The target is a MazF family transcriptional regulator from Methylosinus.

Target sequence: MIPTAGDIVWAELDPVRGREQAGRRPALVLSDRSYHEISARAIICPVTSNMREWPFNVALPRGMRTKGAVLVDQIRAVDRSMRLHGLIETAPDEVLSEVRAKLAALVGFDVRDLSHL

Starting minibinder sequence: SREEMEALAEAAKRTIRKRVKNPRLREHALRTIDKIYEKYAAMEDLDEEDEDEFVAIIFIFVEIVLDADAALQ

Predicted structure:
Amino acid sequence: MIPTAGDIVWAELDPVRGREQAGRRPALVLSDRSYHEISARAIICPVTSNMREWPFNVALPRGMRTKGAVLVDQIRAVDRSMRLHGLIETAPDEVLSEVRAKLAALVGFDVRDLSHL
Amino acid sequence: SREEMEALAEAAKRTIRKRVKNPRLREHALRTIDKIYEKYAAMEDLDEEDEDEFVAIIFIFVEIVLDADAALQ
Repeated sequence: MIPTAGDIVWAELDPVRGREQAGRRPALVLSDRSYHEISARAIICPVTSNMREWPFNVALPRGMRTKGAVLVDQIRAVDRSMRLHGLIETAPDEVLSEVRAKLAALVGFDVRDLSHL
Repeated sequence: SREEMEALAEAAKRTIRKRVKNPRLREHALRTIDKIYEKYAAMEDLDEEDEDEFVAIIFIFVEIVLDADAALQ
């Protein structure tokens, strides 16, 4: 399969360092077609059904097929053919935007600083 | 490896220099890439998961910066 940014897919993930969701999980794809054209990988964030509060979790809107939160601080590159197994749905654009904003914050790139430009 | 991570960071910085038009955004993005690289390069027990995380962060960060630059135009 060749996903696009915003797709939620089934992903086969290994447990690592106790922070990672183990086994088959929904995952939000962040990488777009241009990355997939140059790489056999995709960039994803896992989705968890464990709805604990954490600054780098993004809750999925009500009404989606997928329930839970996107784990932004568990972002990773994975092999598409080995790990990604099928499209579940495409998330609303607002989900992708919030995930990207939290990733920027995670790396110390505050989008509010752009108002000074 | 650290060498591969350094090469990716430098490639990302070349993209930022080439494509980001706003000079303050460009400078901020270049410094942020350096900070990301320094964080991962300083890890004592850097493993494949850390490298995959680094790759993912760098690629998505460059996209965030390019989108922010386009919005300022």

Every structure and binding outcome described here comes from computation rather than experiment.

Against the starting design, the variant that changes binder glutamate 53 to histidine and alanine 56 to glycine, both in helix 3, wins on predicted affinity. Glu53 only grazes the target, whereas His53 packs against target Ile75 and hydrogen bonds to its backbone. Gly56 gives up the alanine's packing against target Ile43, Ile75 and Arg76, but nearby, binder Asp52 gains a salt bridge to target Arg76 and binder Val55 meets target Ala77. The helix may be settling closer, although neither substitution can be credited alone. This variant becomes the reference, the best design so far, on which new substitutions are made.

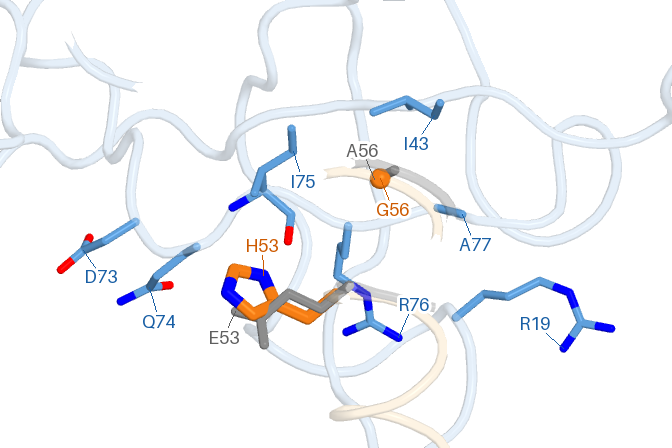
Glutamate 53 to histidine and alanine 56 to glycine, with old side chains in gray, new ones in orange, and target residues including Ile43, Ile75 and Arg76 in blue. In every panel, a dashed line is a polar contact in that particular model; some don't hold up in repeat predictions, and the text doesn't count them.

Modeling suggests that, upon changing isoleucine 60 to alanine and glutamate 63 to aspartate in helix 3, the binder loses affinity. Ile60 fills a hydrophobic patch formed by target Leu30, Ile43, Ile75 and Leu103, which alanine scarcely reaches. The shorter Asp63 trades a salt bridge to target Arg100 for a backbone hydrogen bond. Either loss could explain the result.

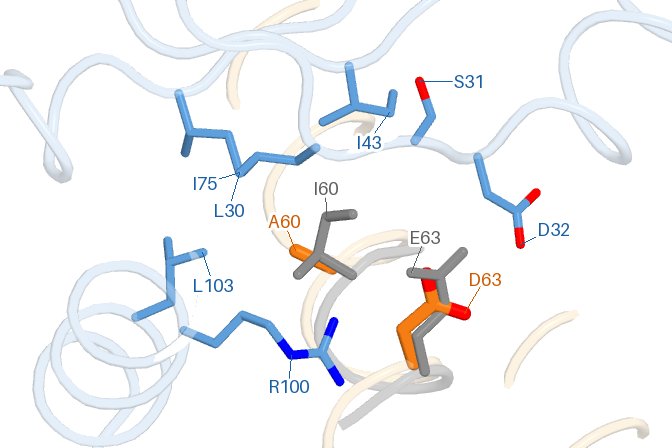
Isoleucine 60 to alanine and glutamate 63 to aspartate, beside target Leu30, Ile43, Arg100 and Leu103.

For aspartate 52 to tyrosine with leucine 72 to tyrosine, both in helix 3, the predicted effect on binding is strongly unfavorable. The variant cannot be placed reliably on the target, so its contacts are unknown. In the reference, Asp52 forms salt bridges to target Arg41 and Arg76 and a backbone hydrogen bond with target Ala77, while Leu72 has no consistent partner. Removing the charge at position 52 is therefore the likelier cause.

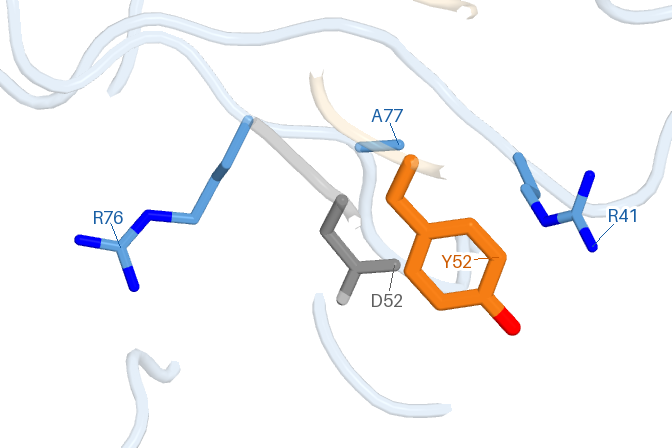
Aspartate 52 to tyrosine, with target Arg41, Arg76 and Ala77.

By the model's reckoning, the variant with alanine 29 to tyrosine in helix 2 and phenylalanine 61 to methionine in helix 3 is a much weaker binder than the reference. No dependable bound structure emerges. In the reference, Phe61 rests against target Val107 and Phe109, and Ala29 lies just within reach of that same Phe109. A bulky tyrosine may crowd this region while methionine removes a flat, rigid packing surface.

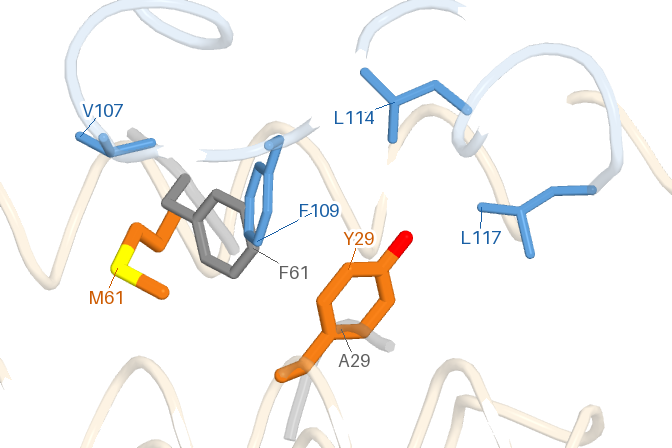
Phenylalanine 61 to methionine and alanine 29 to tyrosine, near target Val107, Phe109 and Leu114.

Carrying aspartate 52 to methionine and alanine 68 to methionine in helix 3, the binder is expected to be weaker than the reference. Met52 keeps the backbone hydrogen bond with target Ala77 and lies against target Arg41, but cannot form salt bridges. Farther along, Met68 reaches target Phe109 and binder Leu72 reaches target Leu117. The added nonpolar contact apparently does not repay the loss of an acid between the target's arginines.

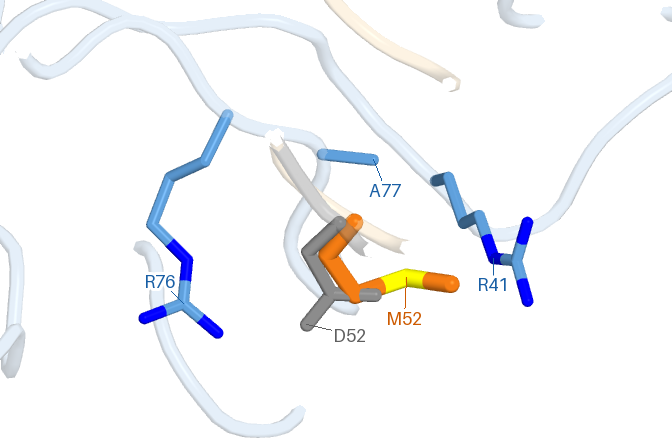
Aspartate 52 to methionine, with target Arg41, Arg76 and Ala77.

Against the reference, the leucine 25 to aspartate variant loses on predicted affinity. Leu25, in helix 2, covers target Phe109 and Leu114, whereas aspartate only brushes Phe109. Binder Arg24 and Thr32 also lose their packing against target Leu117 and Phe109, respectively. Because the substitution stands alone, the loss belongs to position 25, probably because a short, charged side chain is a poor partner for this oily surface.

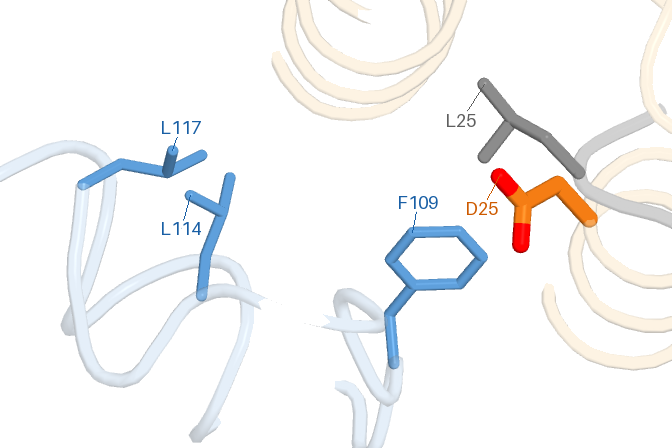
Leucine 25 to aspartate, facing target Phe109, Leu114 and Leu117.

Modeling suggests that, upon changing glycine 56 to serine and glutamate 63 to isoleucine in helix 3, the binder loses much of its affinity. Its position on the target becomes uncertain. Isoleucine removes the acid that sits uncomfortably near target Asp32, but with it the salt bridge to target Arg100. Serine may place an unpaired hydroxyl beside target Ile43 and Ile75; size alone is a less convincing explanation, since alanine fits there in the starting design.

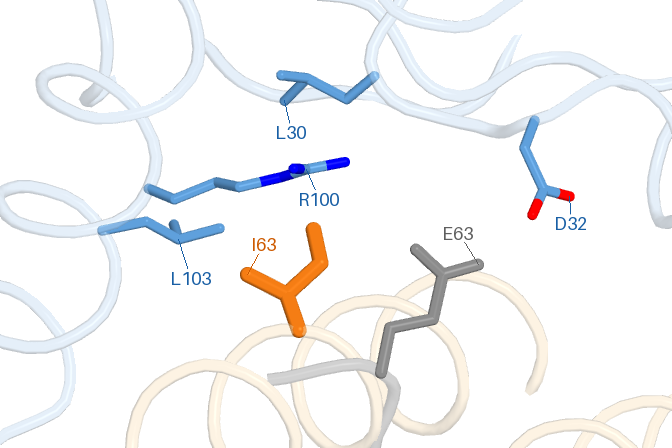
Glutamate 63 to isoleucine, with target Leu30, Asp32, Arg100 and Leu103.

For histidine 53 to tyrosine with phenylalanine 61 to isoleucine, the computed effect on binding is unfavorable. Tyr53 still lies against target Ile75 but lacks the hydrogen bond to its backbone. Ile61 keeps target Val107 and loses Phe109. Binder Ile57 now touches Val107, while binder Thr32 and Ile36 lose it. Both the missing polar bond and the reduced aromatic packing plausibly contribute.

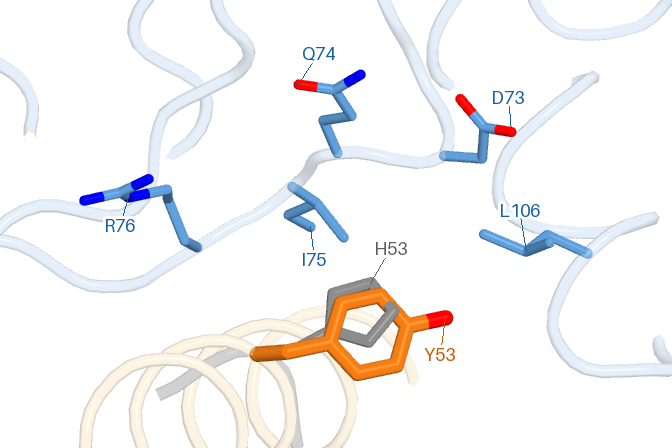
Histidine 53 to tyrosine, beside target Asp73, Gln74, Ile75 and Arg76.

By the model's reckoning, the variant pairing histidine 28 to methionine in helix 2 with histidine 53 to tyrosine is a weaker binder than the reference. Met28 stays on target Phe109 and exchanges target Leu114 for Leu117. Tyr53 again lacks the bond to the target backbone, and binder Glu49 again loses its salt bridge to target Arg76. The repetition implicates the tyrosine, although neither variant tests it alone.

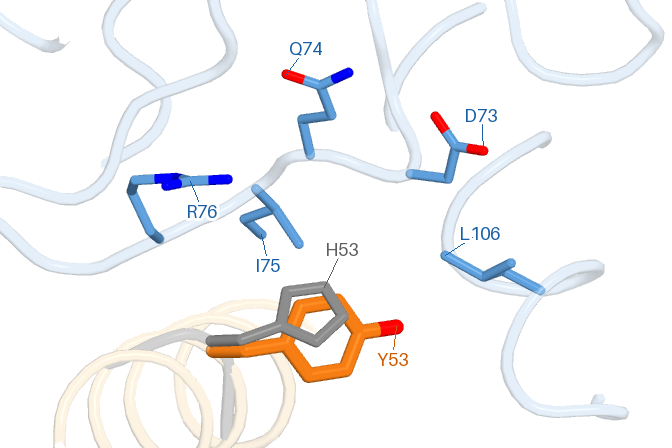
Histidine 53 to tyrosine, with target Asp73 through Arg76 and Leu106.

Carrying threonine 32 to serine in helix 2 and isoleucine 60 to glutamate in helix 3, the binder is expected to be far weaker than the reference. The model finds no trustworthy arrangement of the complex. Thr32 normally touches target Val107 and Phe109, and serine lacks its methyl group. The larger cost is probably Glu60, which would have to shed water to bury its charge among the target's leucines and isoleucines.

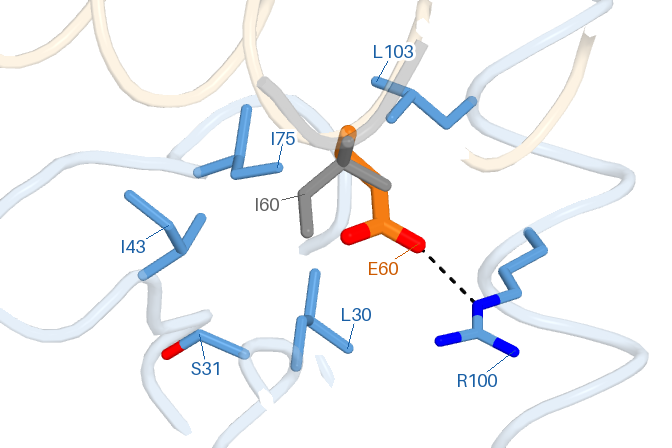
Isoleucine 60 to glutamate, among target Leu30, Ile43, Ile75 and Leu103.

Against the reference, the variant with isoleucine 57 to valine and phenylalanine 61 to valine loses heavily on predicted affinity. Both helix 3 positions stay hydrophobic but shrink. Val57 hardly reaches target Ile75, against which isoleucine packs, and Val61 retains target Val107 without Phe109. Binder Leu25, Ile36 and Ile60 also lose contacts, suggesting that this face needs sufficient volume as well as nonpolar character.

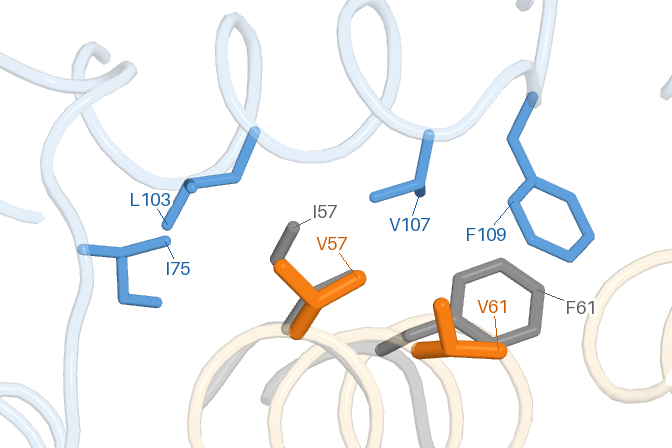
Phenylalanine 61 to valine and isoleucine 57 to valine, with target Ile75, Val107 and Phe109.

Modeling suggests that, upon changing phenylalanine 61 to methionine and isoleucine 64 to threonine in helix 3, the binder suffers a large loss of affinity. Met61 touches target Val107 but not Phe109. Thr64 meets Phe109 instead of the isoleucine's partners, target Arg100 and Leu103. Binder Thr32 and Ile36 lose their packing as well, so the pair may disturb how helix 2 sits on the target.

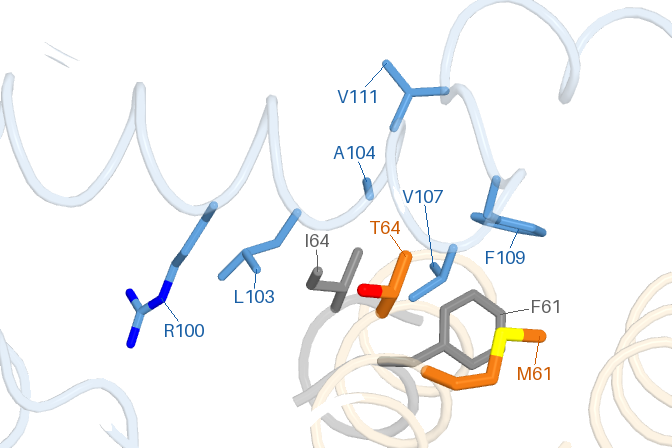
Isoleucine 64 to threonine and phenylalanine 61 to methionine, near target Arg100, Leu103, Val107 and Phe109.

For isoleucine 36 to tryptophan in helix 2 with isoleucine 64 to glutamate, the predicted effect on binding is strongly unfavorable. Trp36 preserves contact with target Val107, while Glu64 leaves target Arg100 and Leu103 for Ala104 and Phe109, forming no salt bridge. Binder Thr32 loses its packing, though contacts appear elsewhere. A carboxylate in nonpolar surroundings is a plausible cause, as is the tryptophan's bulk.

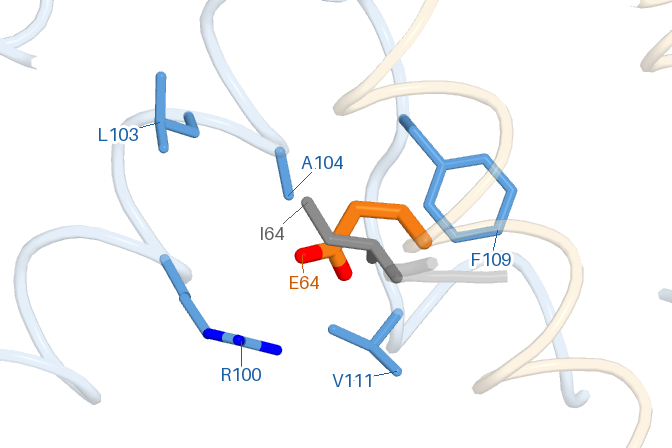
Isoleucine 64 to glutamate, with target Arg100, Leu103, Ala104 and Phe109.

By the model's reckoning, the glutamate 49 to tyrosine variant is a stronger binder than the reference. Near the start of helix 3, Glu49 forms a salt bridge to target Arg76. Tyrosine instead packs across target Val16, Arg19, Glu20 and Arg76, and binder Asp50 gains a salt bridge to Arg19. A broad ring seems to serve better here than a charge, perhaps because binder Asp52 already pairs with Arg76. The variant becomes the reference.

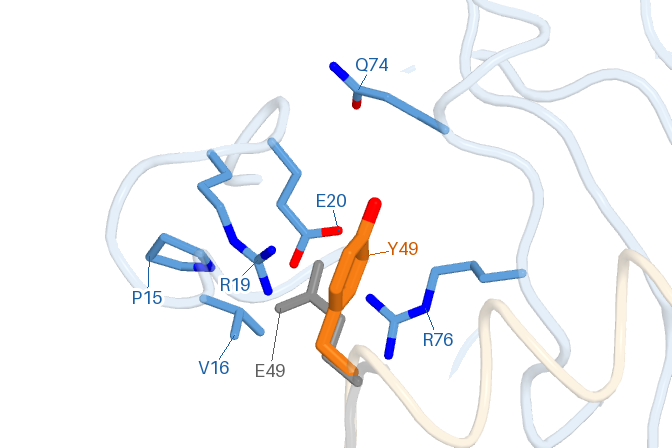
Glutamate 49 to tyrosine, beside target Val16, Arg19, Glu20 and Arg76.

Carrying isoleucine 60 to arginine and isoleucine 64 to tryptophan, the binder is expected to be far weaker than the reference. No reliable complex is obtained. The two isoleucines sit a helical turn apart and share target Leu103 as a partner. A long, charged side chain and a large ring probably overfill this region, and arginine would also be costly to bury.

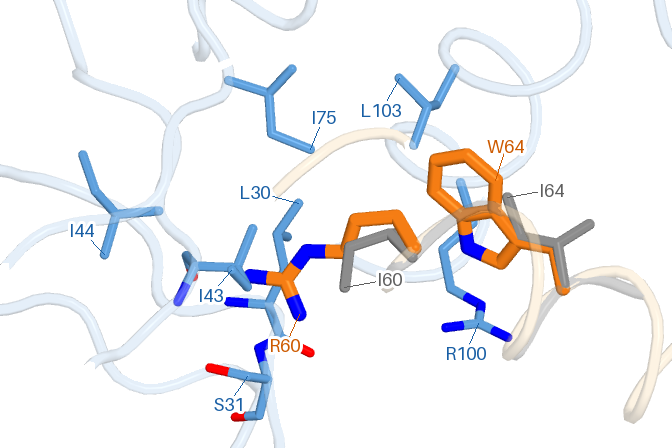
Isoleucine 60 to arginine and isoleucine 64 to tryptophan, laid onto the earlier design's pose, with target Leu30, Ile43, Arg100 and Leu103.

Against the reference, the variant with aspartate 45 to glutamate, in the loop before helix 3, and histidine 53 to glutamine wins on predicted affinity. Position 45 keeps its backbone hydrogen bond to target Arg17. His53, which in the current reference bonds to the backbone of target Asp73, gives way to a glutamine that bonds to the backbones of both Asp73 and Ile75. An amide that can donate and accept hydrogen bonds may suit this stretch, although its contribution is not isolated. Both substitutions enter the reference.

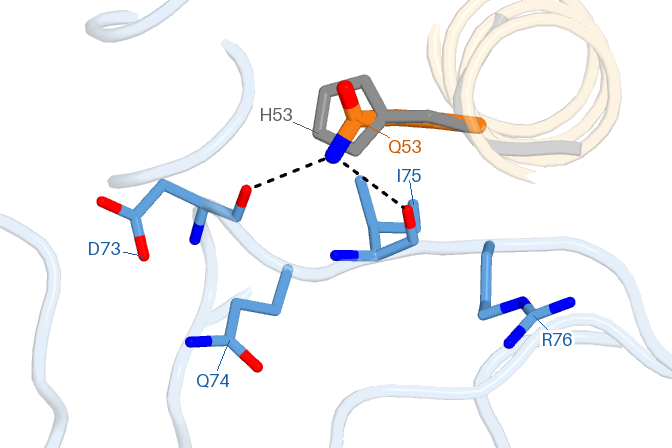
Histidine 53 to glutamine, with target Asp73, Gln74, Ile75 and Arg76.

Modeling suggests that, upon changing glutamine 53 to histidine and phenylalanine 59 to histidine in helix 3, the binder roughly retains its affinity. His53 bonds to target Asp73 but no longer to Ile75, and binder Glu45 loses its bond to target Arg17. His59 preserves the ring's packing against target Tyr35 and Ile43. The contacts do not explain the tie, which cautions against giving glutamine too much credit. The reference is unchanged.

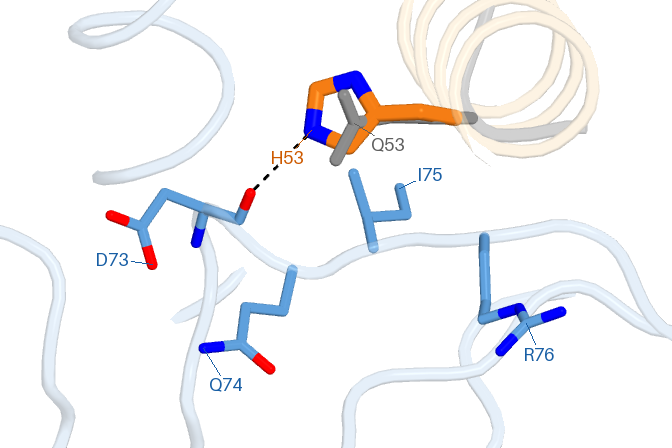
Glutamine 53 to histidine, alongside target Asp73 through Arg76.

For tyrosine 49 to serine with glutamine 53 to arginine, the computed effect on binding is unfavorable. Serine makes no lasting contact where tyrosine lies against target Val16 and Arg76. Arg53 keeps the hydrogen bond to target Asp73 but not to Ile75, and binder Glu45 again releases target Arg17. Since the preceding variant tolerates similar polar losses, the missing ring is the likelier cause.

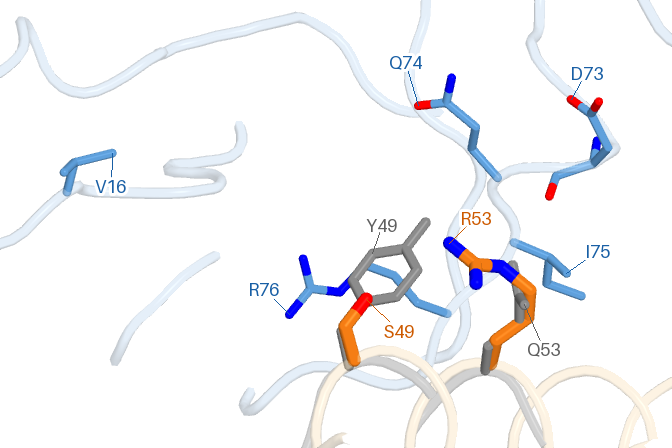
Glutamine 53 to arginine and tyrosine 49 to serine, with target Val16, Asp73, Ile75 and Arg76.

By the model's reckoning, the variant with glutamate 45 to proline in the loop and aspartate 67 to glutamate in helix 3 is about as good a binder as the reference. Pro45 loses the backbone hydrogen bond to target Arg17, while the longer Glu67 forms a salt bridge with target Arg100, which Asp67 only skims. Binder Arg24 also gains a hydrogen bond to the backbone of target Leu117. These changes may offset one another, and neither substitution is kept.

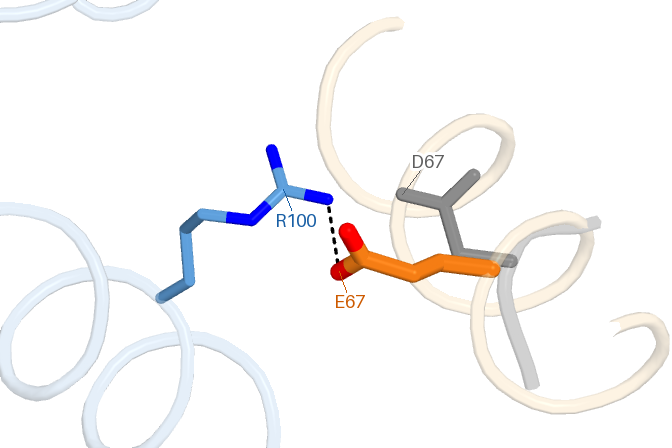
Aspartate 67 to glutamate, with target Arg100.

The best design overall thus carries aspartate 45 to glutamate, glutamate 49 to tyrosine, glutamate 53 to glutamine and alanine 56 to glycine. It is predicted to bind far better than the starting design, and its interface is modeled with confidence.

Final sequence: SREEMEALAEAAKRTIRKRVKNPRLREHALRTIDKIYEKYAAMEELDEYDEDQFVGIIFIFVEIVLDADAALQ

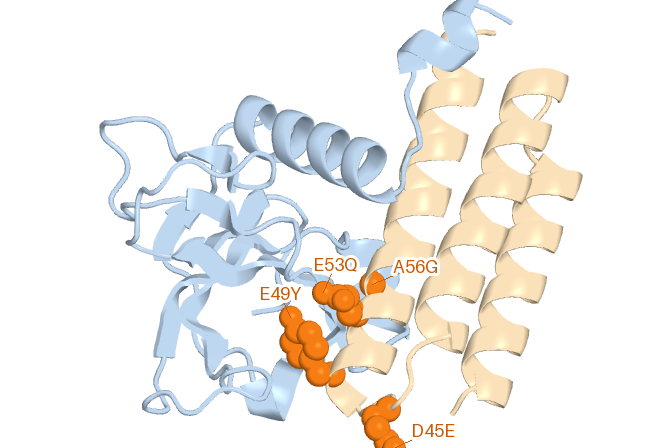
The whole final complex, with the target in pale blue, the binder in pale orange and side chains that differ from the start as orange spheres.

Against this target, the predictions favor a binder with a well-filled hydrophobic face. On helix 3, Ile60 occupies the patch formed by target Leu30, Ile43, Ile75 and Leu103, flanked by binder Ile57 and Ile64, while Phe61 spans target Val107 and Phe109. Helix 2 extends this face through Leu25, His28, Thr32 and Ile36. Every variant that replaces binder Leu25, Ile57, Ile60, Phe61 or Ile64 is predicted to bind more weakly, though only Leu25 is tested alone.

Around this core, the predictions favor an acid at binder position 52 for target Arg41 and Arg76, glutamate at 63 for target Arg100, and tyrosine at 49 against target Val16 and Arg76, the one gain traced to a single substitution. Position 53 appears best served by glutamine or histidine bonding to the target backbone, accompanied by glycine at 56, while positions 45, 59 and 67 seem more permissive. The predictions argue against shrinking the core side chains, introducing charge or much greater bulk among them, and giving up the salt bridges at binder positions 52 and 63.